Designing a minibinder against a Rouxiella YceI family protein

The target was a YceI family protein from Rouxiella, with this sequence: MLRVSTFLALSIAYSAMAFANPVQYAINTQKTSVEVFWTLAGSAISHAQITHITGAIILDSHKDFEDKIVVNIPIYSLNAQNILLTNELKSGTFFDEAHFPLAHFSSTRVIDIGGGHYRVLGSLQIKNIQRAVILEAEIVPDVHPNAQRGDMTLHANTTISRSAFGMDSYLLLVADPIKIDINIEASMG

The site combined a short, leucine-rich helix, a neighbouring stretch of strands and several loops. The starting design was a helical minibinder of 67 residues: MTEKQKFFLGLFLQEFGELFDSPEEGEEFLKKYPPEVIKEKIKKNGKLSEDQKKFLYAVIDEFFKEQ

The two are predicted to dock like this:
């Protein structure tokens, strides 16, 4: 009887402590990427990848308004599969890396819509321009055979207007909508 | 090259960059042949979709356009 009471008290204390703490995930910079896609004349699709993504994900099991997603997107890592296009995208014609080396996303609300799906309201800054955006996100359940406890995979997507961020060159050939796919790998800690 | 020409050559090289050791080789290739010859080679390329072909025709036209 005394041992049963001791186990129950310990179990309650442990559960209460875990329940009160938000979970923070650190973004794995080497496994996280952003893909950007745009349509060209003739319905062809062009793309670039941005890597070395940093940031954090904070999830609060009690209050979704305490949830926070912050993503830093370094323009220096942009790769369009050849040096010439890569340099043009980094130039003042587009991202203007020399003046604005970092794009930034910060969530304002993370809405759990069920089944591991989230609608993420937030602010995206590209160059000196900040716009409200909505991401459609999915946290992939940890079904990986070798996954460690506390790992997370998050996929998110959105579409933006590049002209809304001051990138309005060549609109006759290069479409205004940019599809953004974000692939985050993160670990608790 | 102008900045516009660099951009459109860059779009061309995104499809065909493996054929050239440098952007300068790509530029010399585009200048060596009339645009009609380049478009005909693209038209006959069985690995390209019709949408990809239409895109590449437009890129070649913009590369050779002075304004």
């Amino acid at each position: 009887m005394l041992r049963v009471s001791t186990f129950l008290a310990l179990s309650i204390a442990y559960s209460a402590m875990a329940f009160a703490n938000p979970v923070q995930y650190a973004i794995n910079t080497q496994k996280t990427s952003v893909e950007v896609f745009w349509t060209l004349a003739g319905s062809a699709i062009s793309h670039a990848q941005i890597t070395h993504i940093t940031g954090a994900i904070i999830l609060d099991s009690h209050k979704d308004f305490e949830d926070k997603i912050v993503v830093n997107i370094p323009i220096y890592s942009l790769n369009a599969q050849n040096i010439l296009l890569t340099n043009e995208l980094k130039s003042g014609t587009f991202f203007d890396e020399a003046h604005f080396p970092l794009a930034h996303f910060s969530s304002t609300r993370v809405i759990d819509i069920g089944g591991g799906h989230y609608r993420v309201l937030g602010s995206l800054q590209i160059k000196n321009i900040q716009r409200a955006v909505i991401l459609e996100a999915e946290i992939v359940p940890d079904v990986h055979p070798n996954a460690q406890r506390g790992d997370m995979t998050l996929h998110a997507n959105t579409t933006i207007s590049r002209s809304a961020f001051g990138m309005d060159s060549y609109l006759l050939l290069v479409a205004d909508p940019i599809k953004i796919d974000i692939n985050i790998e993160a670990s608790m800690g | 090259m102008t900045e516009k020409q660099k951009f459109f050559l860059g779009l061309f090289l995104q499809e065909f960059g493996e054929l050239f050791d440098s952007p300068e080789e790509g530029e010399e290739f585009l200048k060596k042949y009339p645009p009609e010859v380049i478009k005909e080679k693209i038209k006959k390329n069985g690995k390209l979709s019709e949408d990809q072909k239409k895109f590449l025709y437009a890129v070649i036209d913009e590369f050779f356009k002075e304004q």

All structures and binding outcomes described here were computed predictions, and none was measured at the bench. Each trial made one or two substitutions in the best design so far, called the parent, and was compared with it.

Trial 1 put isoleucine in place of Phe7, in the binder's first helix, where the ring had nestled among the target's Leu85, Glu88, Phe94, Tyr170 and Val174. The predicted effect was strongly negative. The variant could not be placed on the target with confidence, so its contacts were unknown. Isoleucine is hydrophobic too, but its shorter, branched side chain probably could not fill a space suited to a broad, flat ring.

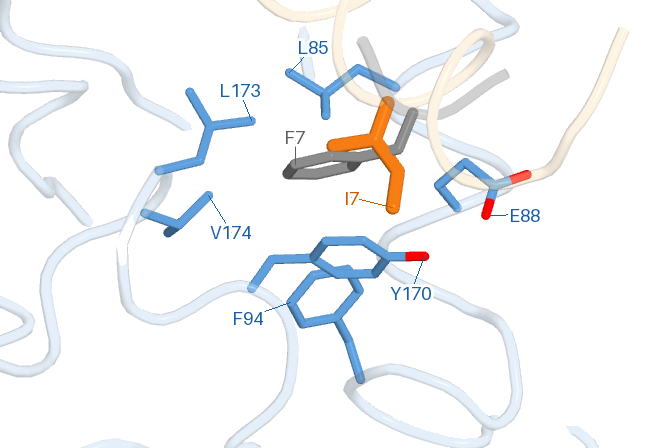
Isoleucine (orange) in place of binder Phe7 (gray), with target residues in blue, including Leu85, Phe94, Tyr170 and Val174. Only one of the repeated predictions is pictured each time, with dashes for its possible hydrogen bonds; the description keeps to bonds found in a majority of the models.

Trial 2 combined leucine in place of Met1 with tryptophan in place of Phe55. Met1 had only grazed target Leu84, while Phe55, in the fourth helix, had rested on target Leu40 and Ala44. By the score, the variant was about level with the parent. Leu1 found no lasting partner, and Trp55 met the same two strand residues, suggesting that the larger ring added little.

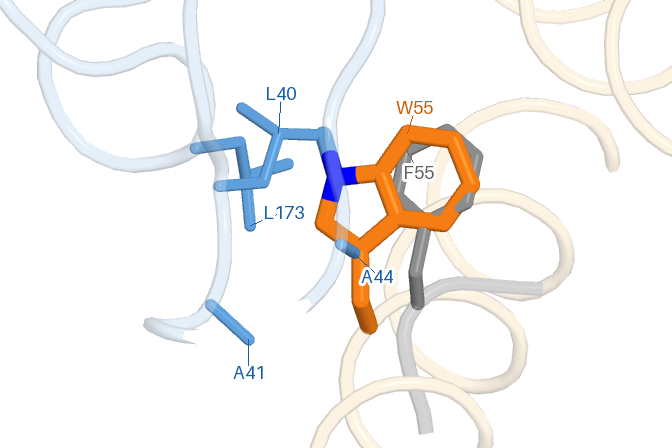
Tryptophan in place of binder Phe55, with target Leu40, Ala41, Ala44 and Leu173.

Trial 3 introduced glycine in place of Glu3 and alanine in place of Pro23. Glu3 had sat near the like-charged target Glu88, and Pro23, in the second helix, had leaned on target Ile83 and Leu84. The predicted effect was roughly neutral. Gly3 only brushed target Glu88 and Tyr170, and Ala23 kept Leu84 but lost Ile83. Relief of charge repulsion may have offset the reduced packing, or neither change may have mattered much.

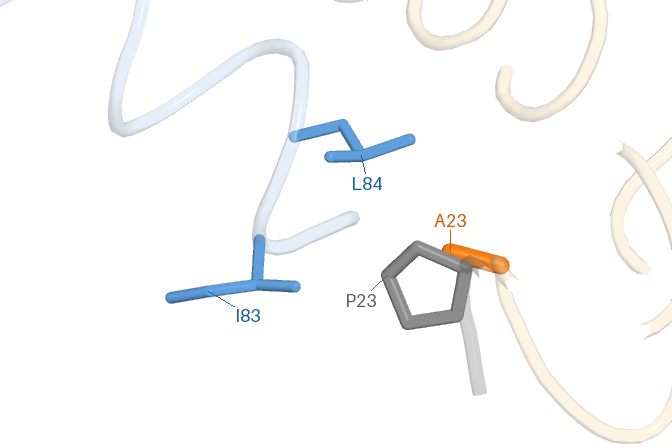
Alanine in place of binder Pro23, with target Ile83 and Leu84.

Trial 4 used lysine in place of Glu3, reversing the charge beside target Glu88, and isoleucine in place of Glu62, which had lain against target Leu173. The score was essentially unchanged. Lys3 formed a salt bridge with Glu88 and Ile62 stayed on Leu173, while binder Met1 and Phe8 gained contacts with target Leu84 and Val174, respectively. Salt bridges open to water often yield little, because both charges are already well solvated, and that may have applied here.

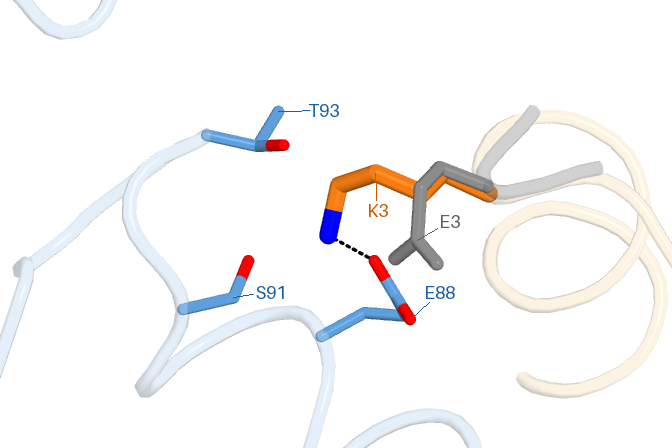
Lysine in place of binder Glu3, with target Glu88, Ser91 and Thr93.

Trial 5 paired valine in place of Leu13, which had touched target Asn82, with lysine in place of Pro23, the partner of target Ile83 and Leu84. This design was inferior by the score. Val13 still reached Asn82, and binder Phe55 picked up target Ala41, but Lys23 left Leu84 and scarcely met Ile83. A flexible, charged side chain plausibly suited that hydrophobic patch poorly, although valine's low preference for helices could also have contributed.

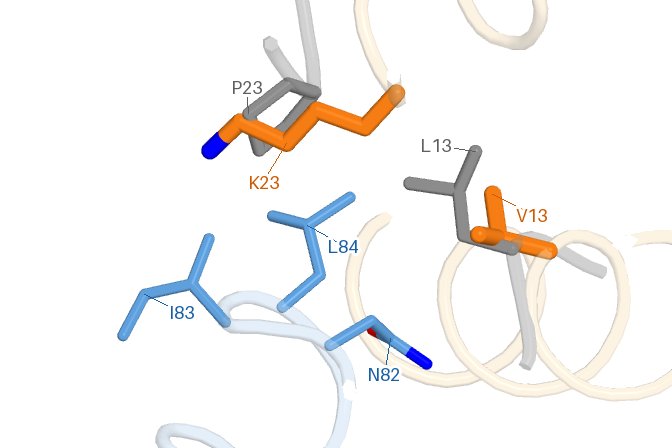
Lysine in place of binder Pro23 and valine in place of Leu13, with target Asn82, Ile83 and Leu84.

Trial 6 placed tyrosine at the binder's N terminus in place of Met1, which had only a glancing contact with target Leu84. The predicted effect was negative. Tyr1 did not settle on the target, and binder Lys6 and Pro23 both lost their packing against Leu84. The bulky ring may have disturbed how this edge of the binder sat on the target helix.

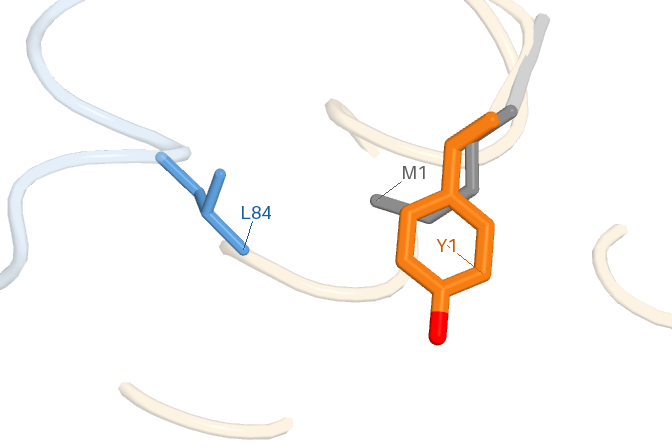
Tyrosine in place of binder Met1, with target Leu84.

Trial 7 brought histidine in place of Glu3, next to target Glu88, and lysine in place of Gln52, which had no consistent contact with the target. The variant was superior by the score and replaced the starting design as the parent. His3 packed against Glu88 and hydrogen-bonded to it, and Lys52 reached target Ala44, though binder Leu13 slipped off target Asn82. Exchanging repulsion for a hydrogen bond and adding a strand contact could each have helped. Neither was tested alone, and removing the acid at position 3 had brought no gain in the earlier pairings.

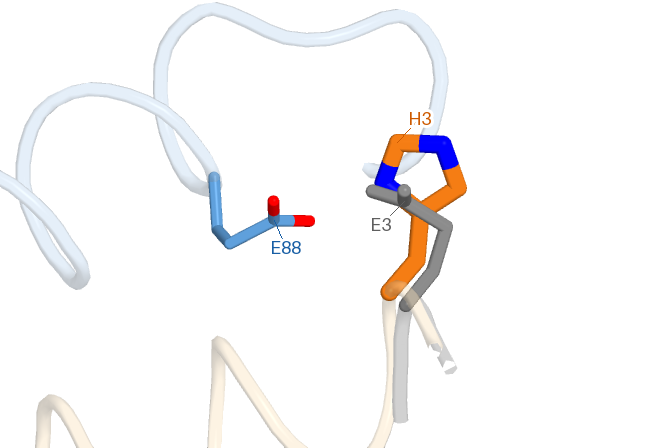
Histidine in place of binder Glu3, with target Glu88.

Trial 8 tested tyrosine in place of Phe8, whose ring had lain against target Tyr170 and Leu173. By the score it was inferior to the new parent. Tyr8 kept both partners and binder Asp51 gained target Ser43, but His3 no longer packed against target Glu88. The added hydroxyl may have been costly to accommodate in hydrophobic surroundings, or may have nudged the first helix.

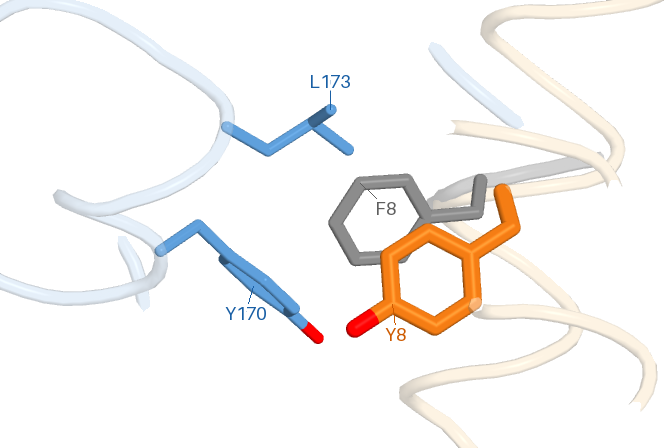
Tyrosine in place of binder Phe8, with target Tyr170 and Leu173.

Trial 9 combined glutamate in place of Leu9, which had touched target Leu84, with tyrosine in place of Phe55, which had covered target Leu40 and Ala44. Together they had a negative predicted effect. Both new residues kept those partners, and binder Asp51 again met target Ser43, so the contacts alone did not explain the result. One possibility is that polar groups lost favorable interactions with water beside these nonpolar residues.

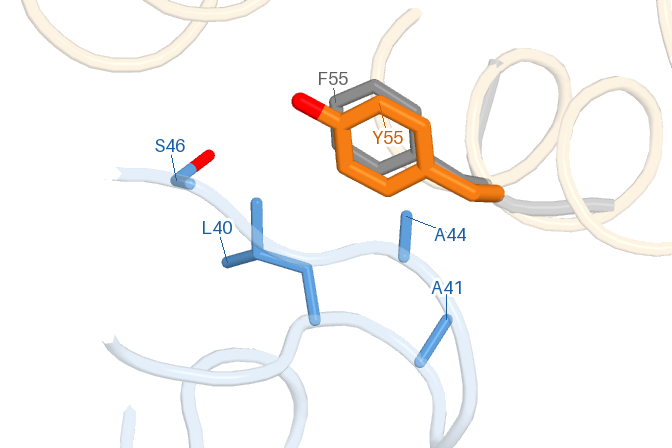
Tyrosine in place of binder Phe55, with target Leu40, Ala41, Ala44 and Ser46.

Trial 10 put alanine in place of Phe55, removing the ring that had rested on target Leu40 and Ala44. The predicted effect was positive, and Ala55 was carried forward with His3 and Lys52. The alanine retained only Leu40, but contacts appeared elsewhere: binder Val59 with target Leu40, binder Asp51 with target Ser43, and binder Leu13 once more with target Asn82. The small side chain probably let the fourth helix settle more snugly against the strands. A large residue can touch the target and still hold its neighbours away.

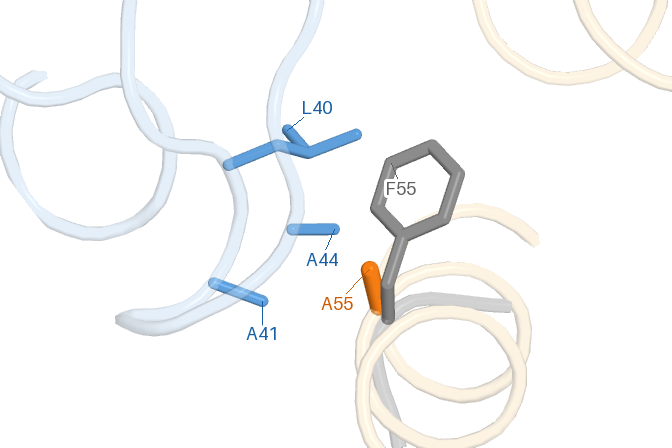
Alanine in place of binder Phe55, with target Leu40, Ala41 and Ala44.

Trial 11 introduced glutamate in place of Lys54, which had skimmed target Ser43, and leucine in place of Ala55, which had sat on target Leu40. The result was far inferior by the score. Glu54 made no stable contact, and although Leu55 reached both Leu40 and Ala44, binder Lys6 lost target Leu84 and binder Pro23 lost both Ile83 and Leu84. Renewed bulk at position 55 may have tilted the binder away from the target helix. However, larger rings there had left those contacts intact, so leucine's branched shape or the charge reversal at position 54 may have mattered as well.

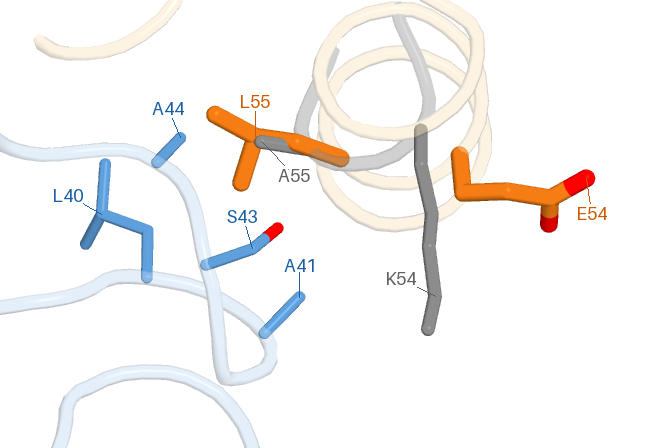
Leucine in place of binder Ala55 and glutamate in place of Lys54, with target Leu40, Ala41, Ser43 and Ala44.

Trial 12 tried leucine in place of Gly10, whose backbone had hydrogen-bonded to target Asn82. A large negative effect was predicted, and no reliable bound arrangement emerged. Glycine's lack of a side chain likely allowed the first helix to approach the target very closely, leaving no room for leucine.

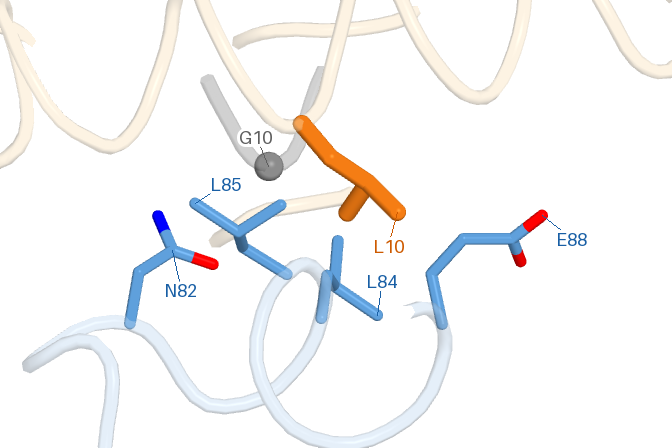
Leucine in place of binder Gly10, with target Asn82, Leu84, Leu85 and Glu88.

Trial 13 paired methionine in place of Leu11, which had contacted target Leu40 and Leu85, with lysine in place of Asp51, which had touched target Ser43. The pair proved inferior to the parent by the score. Met11 kept its partners and added target Trp38 and Ser46, while Lys51 added a backbone hydrogen bond with Ser43. Meanwhile, binder Gln14 lost its hydrogen bond to Ser46, and Lys52 came away from target Ala44. These losses may have outweighed the gains, perhaps because methionine intruded beside Ser46.

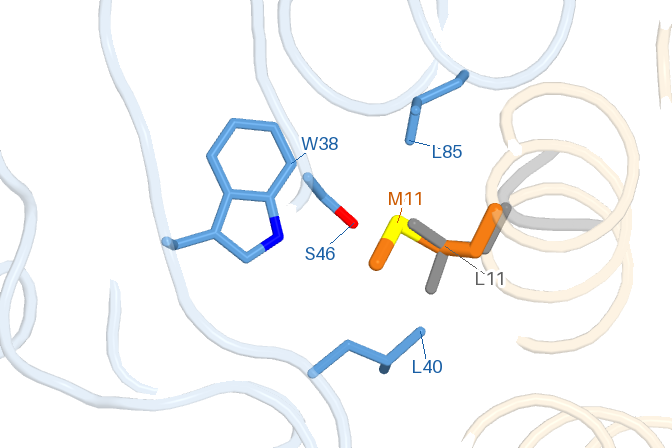
Methionine in place of binder Leu11, with target Trp38, Leu40, Ser46 and Leu85.

Trial 14 made a single substitution beside target Ser43, asparagine in place of Asp51. There was no appreciable predicted effect, and the parent was kept. Asn51 stayed against Ser43 and formed a backbone hydrogen bond with it, as lysine had. Neither that bond nor the negative charge seemed important, which suggested that the previous trial's decline came from methionine or from lysine's length and positive charge.

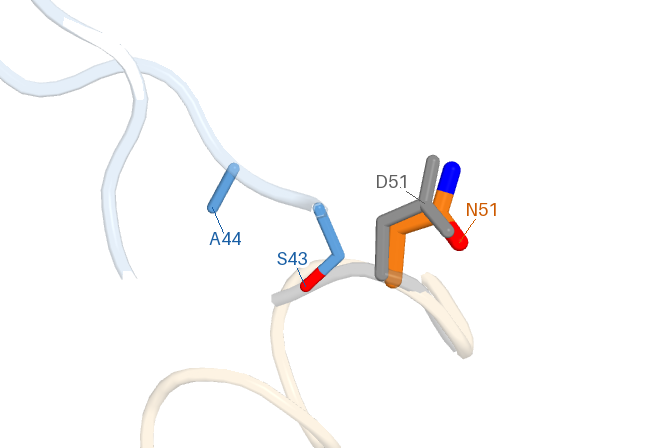
Asparagine in place of binder Asp51, with target Ser43 and Ala44.

Trial 15 put aspartate in place of Lys6, which had stretched along target Leu84 and Glu88. By the score, this variant was markedly inferior. Asp6 hardly reached Leu84, and farther away the binder lost the hydrogen bond from Gln14 to target Ser46 and the packing of Lys52 and Ala58 against target Ala44 and Leu173. Binder Glu15 bonded to Ser46 instead, and Val59 met Leu173. The short acid probably gave up lysine's nonpolar reach while repelling Glu88, shifting the wider interface.

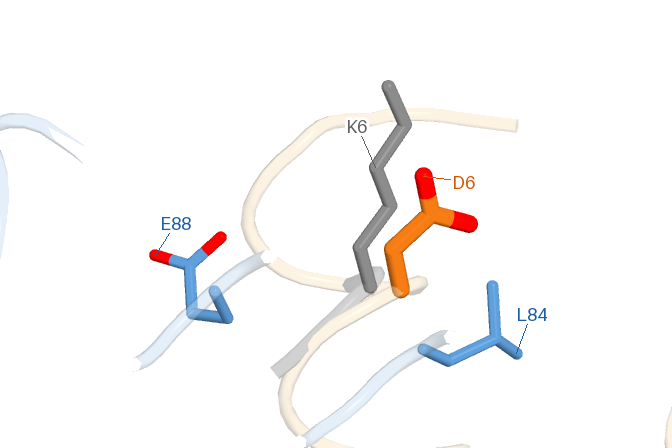
Aspartate in place of binder Lys6, with target Leu84 and Glu88.

The best design overall came from trial 10, with histidine in place of Glu3, lysine in place of Gln52 and alanine in place of Phe55. It was far superior to the start by the score, and its interface was predicted with confidence. Its sequence was: MTHKQKFFLGLFLQEFGELFDSPEEGEEFLKKYPPEVIKEKIKKNGKLSEDKKKALYAVIDEFFKEQ

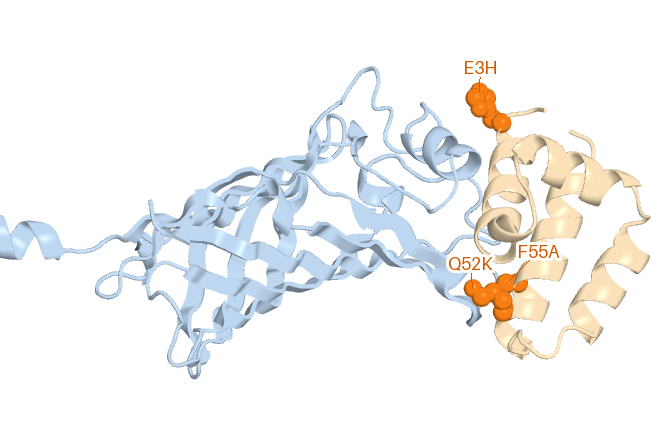
The whole final complex, with the target pale blue, the binder pale orange and the side chains that differ from the start as orange spheres.

Against this target, the predictions favored an interface carried by the binder's first helix: phenylalanine at position 7 among target Leu85, Phe94, Tyr170 and Val174, glycine at 10 beside target Asn82, and a long, positive lysine at 6 across target Leu84 and Glu88. Nonpolar Phe8, Leu9, Leu11 and Pro23 surrounded this core, and Gln14, never substituted, supplied hydrogen bonds to target Ser46 and Gln81 and the nearby backbone. On the fourth helix they favored a small residue at 55 facing target Leu40. Histidine at 3 and lysine at 52 were favored as a pair, hydrogen-bonding in the final model to target Glu88 and the backbone of Ile45. They disfavored losing the ring at 7, bulk at 10, aspartate at 6 and tyrosine at 1 or 8, and, less certainly, charged residues at 9 or 23. Extra contacts often brought no predicted benefit, particularly when they came at the expense of packing on target Ile83 and Leu84.